# Antibody Substitutions at the Surface of KaiB

KaiB is a bacterial circadian clock protein. The site bound here combines a helical face, rich in charged side chains but with exposed nonpolar patches, with a neighboring strand and the loop that joins them.

Target sequence: MSTIKLRLYIAGRTATAEKAIRNLHRIASELEQRGEELDIEVNDVLERPQLAEDERILAAPLLIKKLPPPVRRIVGDLSEQEKILIGIDLVTDKGSGDEEA

The binder is an antibody Fv, made of heavy-chain and light-chain variable domains.

Starting sequences: VH: QVQLVQSGAEVKKPGASVKVSCKASGYNFELGNIHWVRQAPGQGLEWMGYIIPLFGETKYAQNFQDRVTMTRDTSISTAYMELSRLRSDDTAVYYCARSNSPVRLFGRVYWGQGTTVTVSS VL: DIVMSQSPSSLSASVGDRVTITCKSSQSLYNSRAKKNYLAWYQQKPGKSPKLLIYWASRLESGVPDRFSGSGSGTDFTLTISSLQPEDFATYYCQQQLSGHTFGQGTKLEIK

In silico complex, binder last:
């Protein structure tokens, strides 16, 4: 495993989309500090409408971890960093979330 | 594909300022730091600093701290480097560069074509 | 700022030679959280922008020939070209990426 592939899909630069972009930057910075190699894109489906259909995007903002397998998808503004990392399988929620909080 | 396109060559007099632009395309501008690196004729690479486009936050190399200002306009995906109180030894090619890393230049690194700034009386 | 010093400033070598370039930093480049040394090596040919060869001290960038290798840890680093080729004529720079992104002064490699 070498590169973590993340794709954030937004539908215009709404307040929620802006928050998701900021939170993605914080998540990326944390992963980089842990020594991870990242491949990150932000795509606006209003600029590329076929992408919404191709990726089956039904809600935005949407974060997709494409690599490493398995693929994970999270909808929303990405505001709770540790929950996002667990939800995309980059941090284990083993034992208890209370121990990590 | 990622592209960094810089503004054209500049000729300036000592004491003036120069502002070089770097227009990014092919990625989300806000997610990668834009670094500025210069190279005087026949000399080595000199890192000047970076800007975090999302926050507008900067880090400057110490020897440029009092003369350089890095800014950006996220609405047009453009970063700027302004160097004030120019001297003849500021004659150089000025590059912008970025990667997908929030902070570091590693993995795939993209360079602008360079902007020649000539400082002469 | 972290200061980077390269040695030698220039050298001449023949095709097929093994070439070694060294780089010292004023402070350790090891990041204990990442367990990596934040040092890169760049190649620059005249009139061209720099090309990344090696990052994290020893990881070869995709597409770079395996005759290039990097080693070292902490403050002392080495770039090695195991069998010099004609296209390796260039100037080589180390760069710290821990705090800021400062370059060494460069090593000019001339092929004879």
């Amino acid at each position: 495993m070498s590169t973590i592939k993340l794709r954030l899909y937004i539908a215009g630069r709404t307040a929620t989309a802006e928050k998701a972009i900021r939170n993605l930057h914080r998540i990326a910075s944390e992963l980089e500090q842990r020594g991870e190699e990242l491949d990150i894109e932000v795509n606006d489906v209003l600029e590329r409408p076929q992408l919404a259909e191709d990726e089956r995007i039904l809600a935005a903002p949407l974060l997709i971890k494409k690599l490493p397998p398995p693929v994970r998808r999270i909808v929303g503004d990405l505001s709770e960093q540790e929950k996002i990392l667990i939800g995309i399988d980059l941090v284990t929620d083993k034992g208890s979330g209370d121990e990590e909080a | 594909q990622v592209q960094l396109v810089q503004s054209g060559a500049e000729v300036k007099k000592p004491g003036a300022s120069v502002k070089v632009s770097c227009k990014a395309s092919g990625y989300n501008f806000e997610l990668g730091n834009i670094h500025w690196v210069r190279q005087a004729p026949g000399q080595g690479l000199e890192w000047m600093g970076y800007i975090i486009p999302l926050f507008g936050e900067t880090k400057y190399a110490q020897n440029f701290q009092d003369r350089v200002t890095m800014t950006r306009d996220t609405s047009i995906s453009t970063a700027y480097m302004e160097l004030s109180r120019l001297r003849s030894d500021d004659t150089a090619v000025y590059y912008c560069a970025r990667s997908n890393s929030p902070v570091r230049l590693f993995g795939r690194v993209y360079w602008g074509q360079g902007t020649t700034v000539t400082v002469s009386s | 700022d972290i200061v980077m010093s390269q040695s030698p400033s220039s050298l001449s070598a023949s095709v097929g030679d093994r070439v070694t370039i060294t780089c010292k930093s004023s402070q350790s480049l090891y990041n204990s959280r990442a367990k990596k040394n934040y040092l890169a090596w760049y190649q620059q040919k005249p009139g061209k922008s720099p090309k990344l060869l090696i990052y994290w001290a020893s990881r070869l960038e995709s597409g770079v020939p395996d005759r290039f290798s990097g080693s070292g840890s902490g403050t002392d680093f080495t770039l090695t070209i195991s069998s010099l080729q004609p296209e390796d004529f260039a100037t080589y720079y180390c760069q710290q990426q821990l705090s800021g992104h400062t370059f060494g002064q460069g090593t000019k490699l001339e092929i004879k």

All structures and effects on binding described here come from computation, not experiment. Residues are numbered sequentially along each chain, not by an antibody convention. Each design is made from the running best and compared with it, and its substitutions carry forward only if it scores higher.

## CDR-L1, CDR-H1 and CDR-H2

Design 1. Light-chain Tyr38, in CDR-L1, only grazes target Glu32. What follows from changing Tyr38 to His?

Result: The substitution is predicted to be harmless, and the start remains the running best. The smaller histidine has no lasting target contact, while light-chain Arg59 gains a hydrogen bond to the backbone of target Met1. The tyrosine probably contributes little.

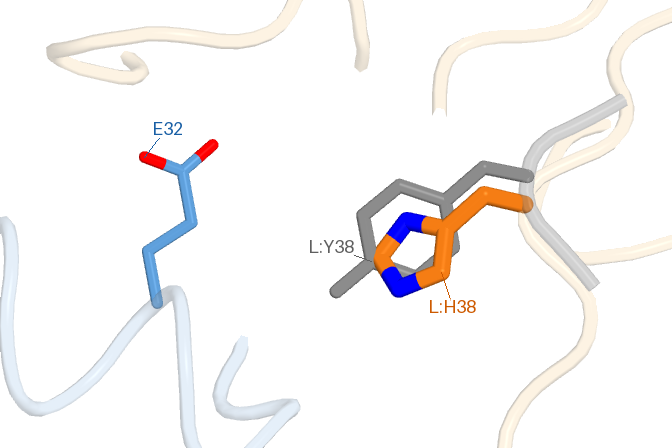
Light-chain Tyr38 to His near target Glu32, with the old side chain in gray, the new one in orange and the target in blue. Throughout, dashed lines are the polar contacts of just the one model drawn; the text counts only contacts that most of the models share.

Design 2. Heavy-chain Asn28, in CDR-H1, rests against target Val42. How does the design fare with Asn28 to Pro?

Result: It scores about level with the running best, so asparagine stays. Proline also lies against Val42, which suggests that this contact does not need the amide group.

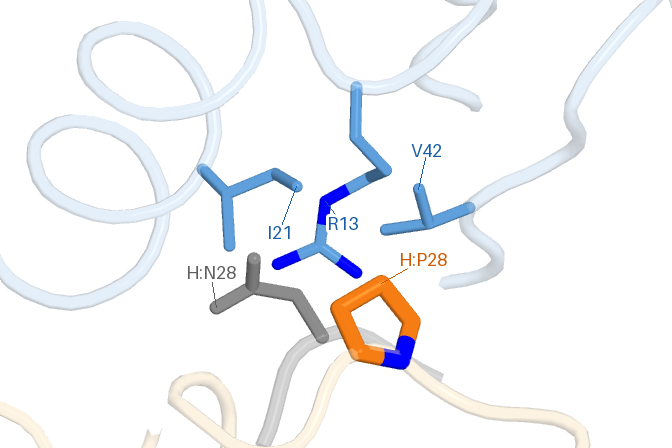
Heavy-chain Asn28 to Pro near target Arg13, Ile21 and Val42, with the old binder overlaid on the new pose.

Design 3. Light-chain Ala34, in CDR-L1, sits just within reach of target Gln33, Arg34 and Gly35. What does Ala34 to Val do?

Result: Predicted binding is weaker, and alanine is kept. The model cannot place this variant on the target reliably, so contacts offer no explanation. One possibility is that branched valine crowds the end of the helix.

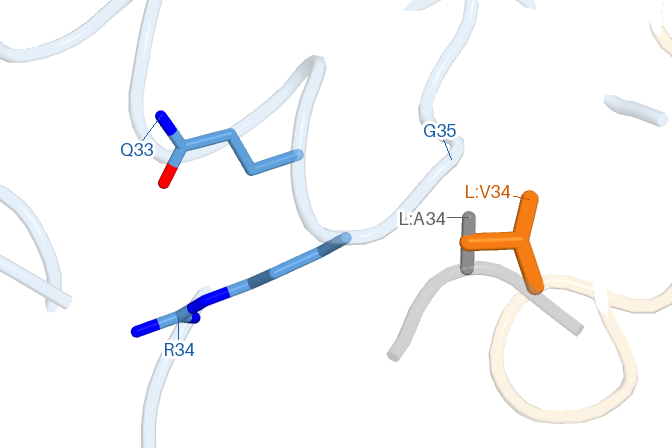
Light-chain Ala34 to Val beside target Gln33, Arg34 and Gly35.

Design 4. Heavy-chain Leu31, in CDR-H1, touches target His25 and Val42. What is the effect of Leu31 to Val?

Result: Predicted binding is essentially unchanged, and leucine stays. Valine keeps Val42 and trades His25 for target Ile40, so one contact may compensate for the other.

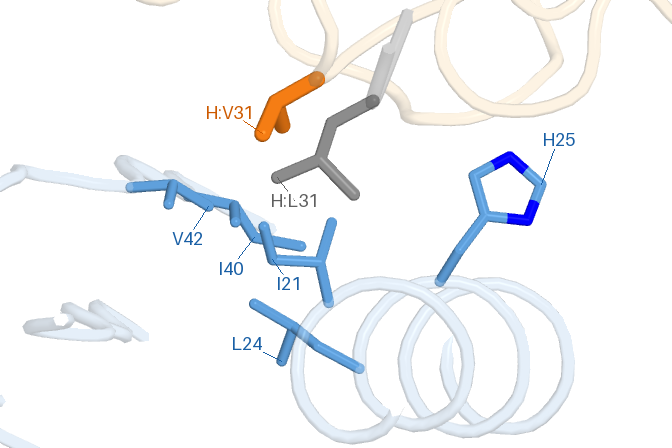
Heavy-chain Leu31 to Val among target Ile21, Leu24, His25, Ile40 and Val42.

Design 5. Heavy-chain Phe55, in CDR-H2, lies against target His25. How does Phe55 to Leu compare?

Result: The two score about alike, and the substitution is not carried forward. Leucine settles against target Ile21 and Arg22 instead, and heavy-chain Arg104 gains a backbone hydrogen bond to target Glu32. Another sizable nonpolar side chain can apparently serve here.

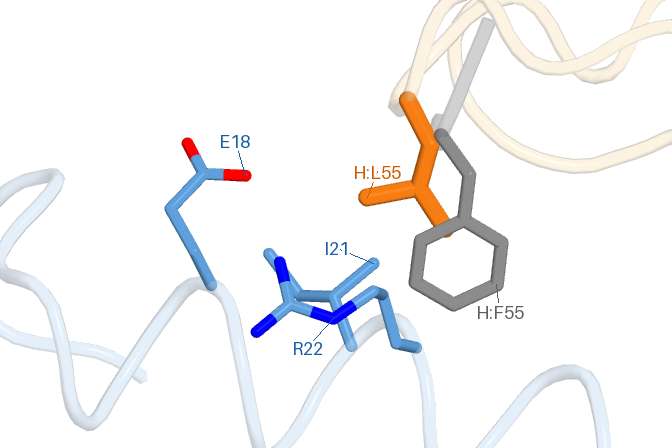
Heavy-chain Phe55 to Leu near target Glu18, Ile21 and Arg22, with the old binder overlaid on the new pose.

Design 6. Heavy-chain Asn33, in CDR-H1, has no consistent contact with the target. What comes of Asn33 to Thr?

Result: This design scores above the start and becomes the running best. Threonine makes no stable contact either, so the contacts do not explain the gain. An indirect effect on loop shape is possible.

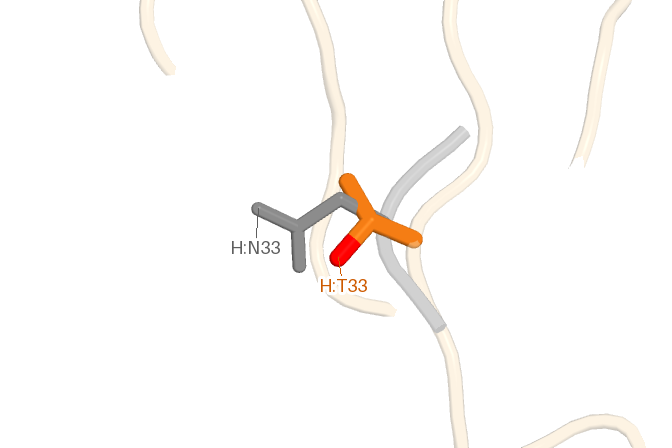
Heavy-chain Asn33 to Thr, with no target residue near enough to draw.

Design 7. Heavy-chain Glu30, in CDR-H1, forms a salt bridge with target Arg13. What happens on changing Glu30 to Leu?

Result: The substitution is predicted to improve binding and is carried forward. Leucine meets target Ile21, and light-chain Trp56 gains contact with target Gly35 and Glu36. Exposed salt bridges compete with water, so covering nonpolar Ile21 may be worth more than the lost charge pair.

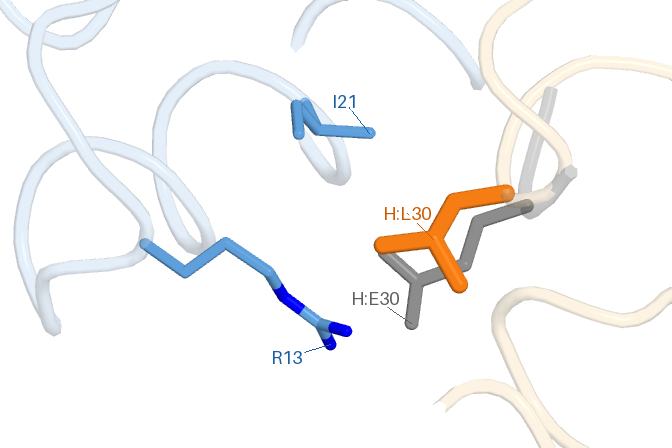
Heavy-chain Glu30 to Leu beside target Arg13 and Ile21.

Design 8. Heavy-chain Asn28 still rests on target Val42. How does Asn28 to Gln, one methylene group longer, fare?

Result: It scores below the running best and is set aside. Glutamine keeps the Val42 contact, but others shift. Heavy-chain Leu30 loses target Ile21 and heavy-chain Pro102 moves from target His25 to Glu32, while heavy-chain Phe55 and light-chain Arg33 gain packing against target Arg26 and Gln33, respectively. Since compact proline is tolerated, the extra length may be what disturbs the fit.

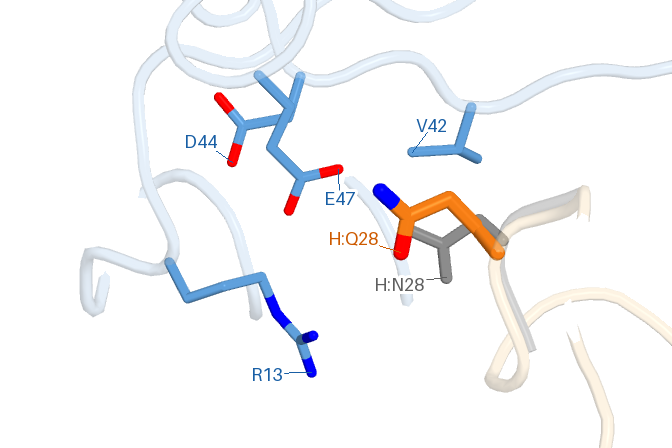
Heavy-chain Asn28 to Gln near target Arg13, Val42, Asp44 and Glu47.

## CDR-H3 and the light chain around the target's loop

Design 9. Heavy-chain Arg104, in CDR-H3, makes a salt bridge with target Glu32. What does Arg104 to Lys do?

Result: By the model, the design is about as likely to bind as before, and arginine stays. Lysine finds no regular partner. In the light chain, Tyr55 and Trp56 lose some packing on the target's loop, while Arg33 gains some on target Gln33. This salt bridge appears dispensable.

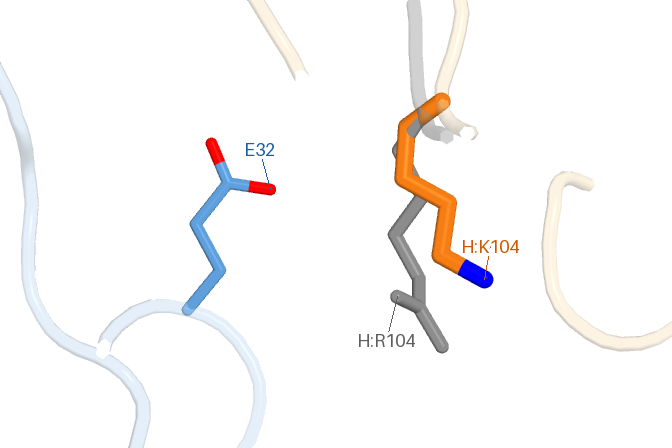
Heavy-chain Arg104 to Lys near target Glu32.

Design 10. Light-chain Arg33, in CDR-L1, forms a salt bridge with target Glu30 and a hydrogen bond with target Gln33, and lies near the positive charge of target Arg34. What is the effect of Arg33 to Gln?

Result: The substitution is predicted to be neutral and is not adopted. The new glutamine simply leans on target Gln33, and light-chain Trp56 loses target Gly35. Relief from charge repulsion may offset the lost polar bonds.

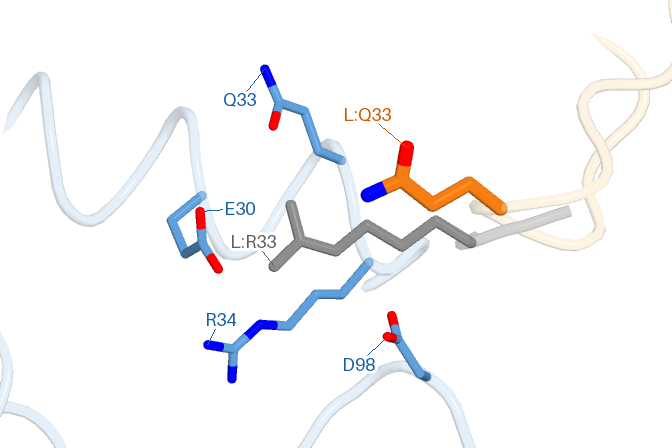
Light-chain Arg33 to Gln among target Glu30, Gln33, Arg34 and Asp98.

Design 11. Heavy-chain Asn100, in CDR-H3, brushes target Leu38, Asp39 and Ile40 on the strand. What follows from Asn100 to Lys?

Result: The substitution is predicted to impair binding, so asparagine remains. Lysine does form a salt bridge with Asp39, but light-chain Trp56 leaves target Gly35 and Glu36 and picks up Met1. Fitting a long, charged side chain against the strand may cost more than the bridge returns.

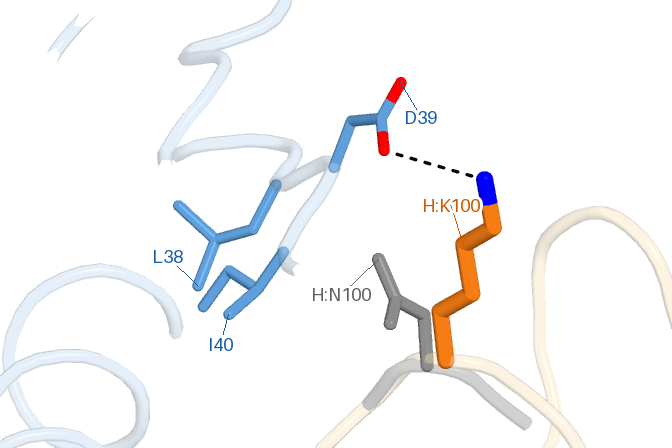
Heavy-chain Asn100 to Lys beside target Leu38, Asp39 and Ile40.

Design 12. Light-chain Tyr55, a framework residue, lies against target Glu37 and hydrogen-bonds to it. How does Tyr55 to Asn compare?

Result: The model makes this design less likely to bind, and tyrosine is retained. Asparagine holds no contact, probably because it is too short to reach Glu37. Other contacts rearrange: light-chain Arg59 now packs against Glu37, for example, while heavy-chain Leu30 and Phe106 lose target Ile21 and Glu32, respectively.

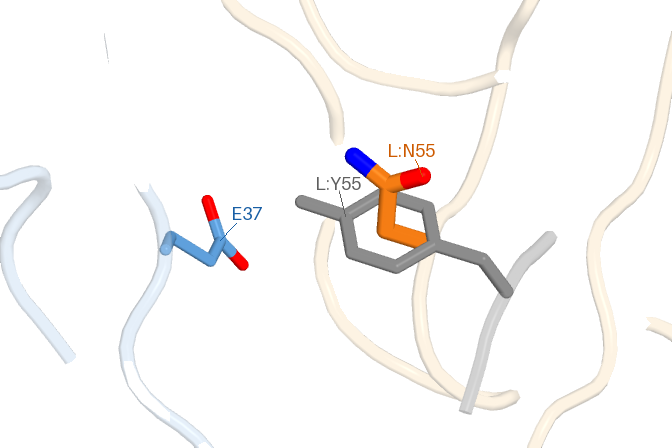
Light-chain Tyr55 to Asn near target Glu37.

## The helical face and the light-chain rim

Design 13. Heavy-chain Leu54, in CDR-H2, contacts target Ile21, Arg22 and His25. Light-chain Arg59, in CDR-L2, forms a salt bridge with target Glu37. What happens when Leu54 to Phe and Arg59 to Ser are made together?

Result: Predicted binding is stronger, and both substitutions enter the running best. Phenylalanine keeps leucine's partners and adds target Glu18, while serine has no firm contact in this structure. Heavy-chain Leu30 gains packing on target Arg13 and a backbone hydrogen bond to His25, and heavy-chain Thr74 hydrogen-bonds to Arg13. Heavy-chain Pro102 loses His25, and light-chain Trp56 loses target Glu36. Broader coverage of the helix is a plausible cause, but neither substitution is tested alone, so neither can take the credit.

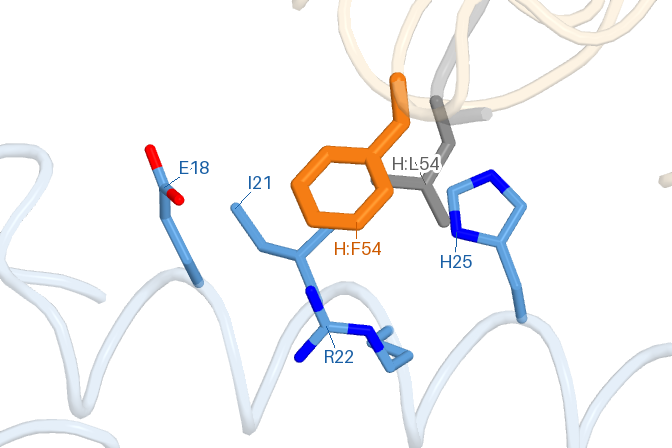
Heavy-chain Leu54 to Phe against target Glu18, Ile21, Arg22 and His25.

Design 14. Heavy-chain Phe55 now lies on target Arg22 and His25. What does Phe55 to Arg do?

Result: The design scores far below the running best and is dropped. The new arginine sits close to target Arg22 and Arg26, which probably repel it. Heavy-chain Phe54 loses target Glu18, and the hydrogen bonds from heavy-chain Leu30 and Thr74 disappear.

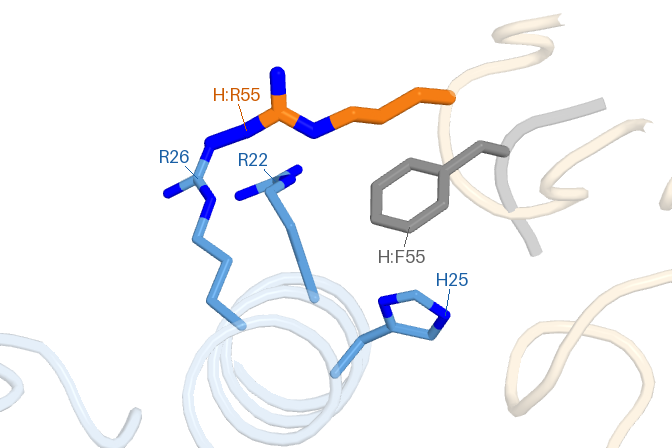
Heavy-chain Phe55 to Arg near target Arg22, His25 and Arg26.

Design 15. From the same contacts with target Arg22 and His25, what comes of heavy-chain Phe55 to Asn?

Result: The substitution is predicted to be harmful, though less so than arginine, and phenylalanine stays. Asparagine fails to engage the target, heavy-chain Phe54 again loses Glu18, and heavy-chain Leu30 loses its backbone bond to His25. Given that leucine is tolerated, the position seems to need nonpolar bulk, and merely avoiding positive charge is not enough.

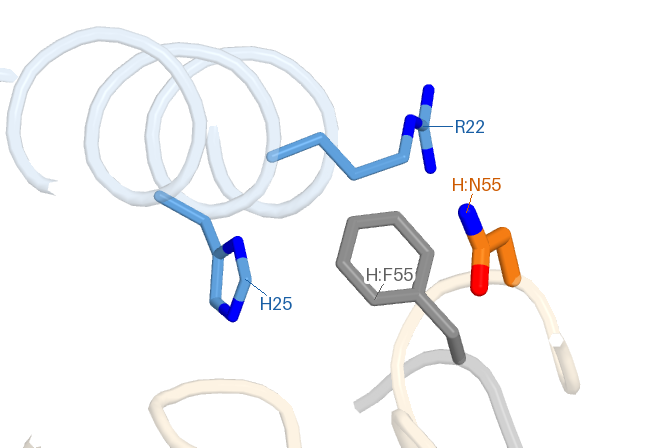
Heavy-chain Phe55 to Asn near target Arg22 and His25.

Design 16. In the running best, heavy-chain Leu31 lies along target Ile40, Glu41 and Val42. How does Leu31 to Tyr fare?

Result: Tyrosine is predicted to be helpful and is carried forward. It touches target Leu24 and His25 on the helix as well as Ile40 and Val42 on the strand. Light-chain Trp56 regains target Glu36, while heavy-chain Pro102 and light-chain Tyr55 lose packing on target Glu32 and Glu37, respectively. The ring probably fills the space between helix and strand more fully than leucine or valine can.

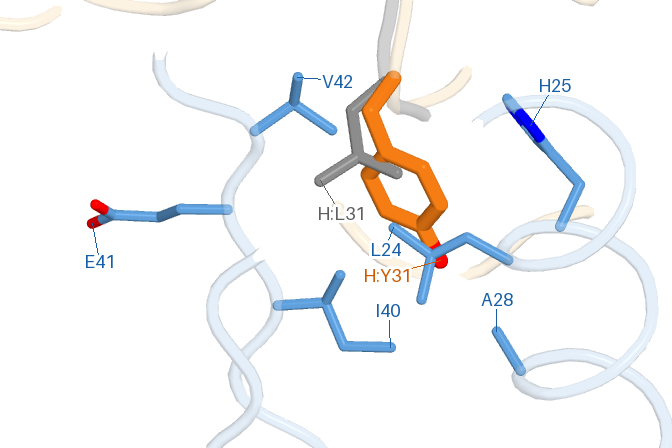
Heavy-chain Leu31 to Tyr among target Leu24, His25, Ala28, Ile40, Glu41 and Val42.

Design 17. Light-chain Lys36, in CDR-L1, touches target Met1 and Gly35. What is the effect of Lys36 to Arg?

Result: Predicted binding hardly moves, so lysine stays. Arginine rests on Gly35 and hydrogen-bonds to its backbone, but gives up Met1, and light-chain Trp56 loses target Gly35 and Glu36. The gains and losses may cancel.

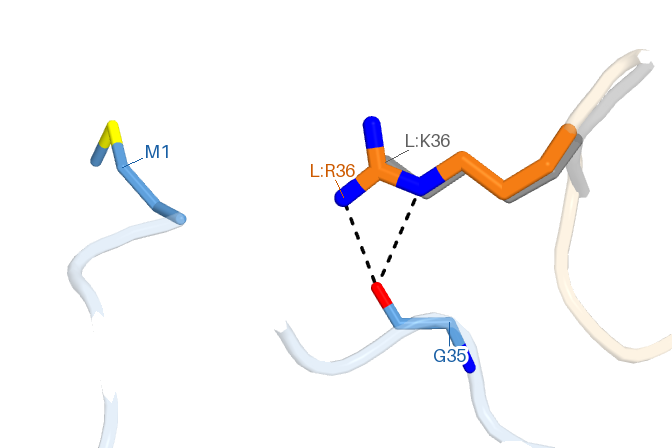
Light-chain Lys36 to Arg beside target Met1 and Gly35.

Design 18. Heavy-chain Phe55 remains against target Arg22 and His25. What follows from Phe55 to Tyr?

Result: The substitution is predicted to be harmless but brings no advantage, and it is not kept. Tyrosine has the same partners, suggesting that the ring does the work and the hydroxyl adds little.

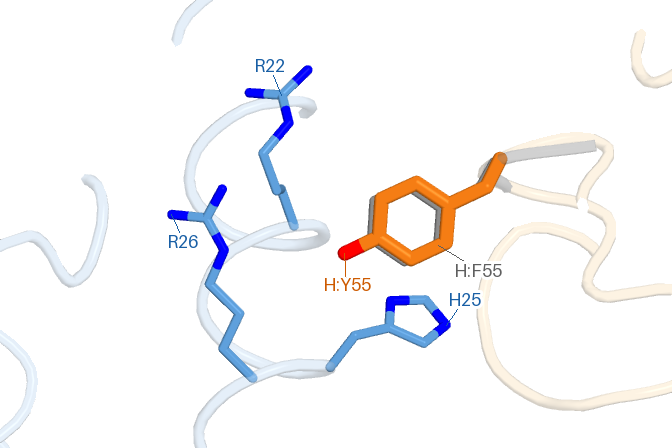
Heavy-chain Phe55 to Tyr near target Arg22, His25 and Arg26.

## The whole interface

Design 16 is the best overall and scores far above the start, with a confidently predicted interface. It carries heavy-chain Glu30 to Leu, Leu31 to Tyr, Asn33 to Thr and Leu54 to Phe, together with light-chain Arg59 to Ser.

Final sequences: VH: QVQLVQSGAEVKKPGASVKVSCKASGYNFLYGTIHWVRQAPGQGLEWMGYIIPFFGETKYAQNFQDRVTMTRDTSISTAYMELSRLRSDDTAVYYCARSNSPVRLFGRVYWGQGTTVTVSS VL: DIVMSQSPSSLSASVGDRVTITCKSSQSLYNSRAKKNYLAWYQQKPGKSPKLLIYWASSLESGVPDRFSGSGSGTDFTLTISSLQPEDFATYYCQQQLSGHTFGQGTKLEIK

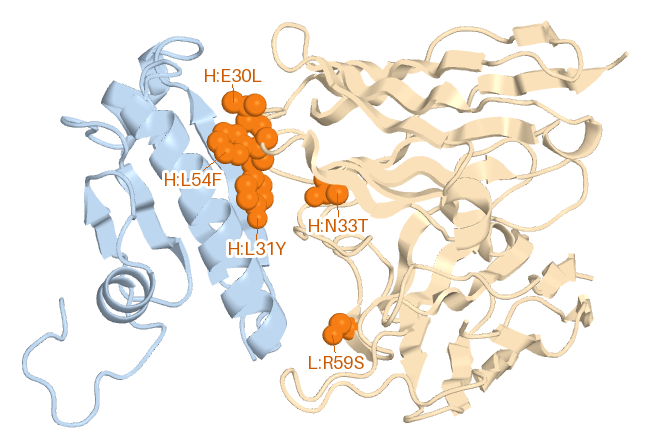
The final complex, with KaiB in pale blue, the binder in pale orange and the side chains that differ from the start as orange spheres.

The predictions favor nonpolar and aromatic heavy-chain residues over KaiB's helix and strand. Leucine at position 30 covers target Ile21, and tyrosine at 31 reaches from target Leu24 and His25 to Ile40 and Val42. Position 55 does about equally well with phenylalanine, tyrosine or leucine. Phenylalanine at 54 spreads along the helix, although its predicted benefit is seen only together with light-chain Ser59. Heavy-chain Thr33 is favored for reasons the contacts do not reveal.

At the target's loop, the predictions favor keeping light-chain Tyr55, which hydrogen-bonds to target Glu37. In the final model, light-chain Ser59 bonds to Glu37 too, and light-chain Trp56 lies across the loop. Compact residues are preferred at heavy-chain positions 28 and 100 and light-chain position 34. The last two end up hydrogen-bonded to the target's backbone, where room may be limited.

The choices to avoid, by the model, are larger side chains of the kinds tried at those compact positions, a short polar residue at position 55 of either chain, and above all a positive charge facing target Arg22 and Arg26. Although the site is highly charged, individual salt bridges are a poor guide to predicted binding, and the predictions lean toward side chains that fit closely over its nonpolar patches.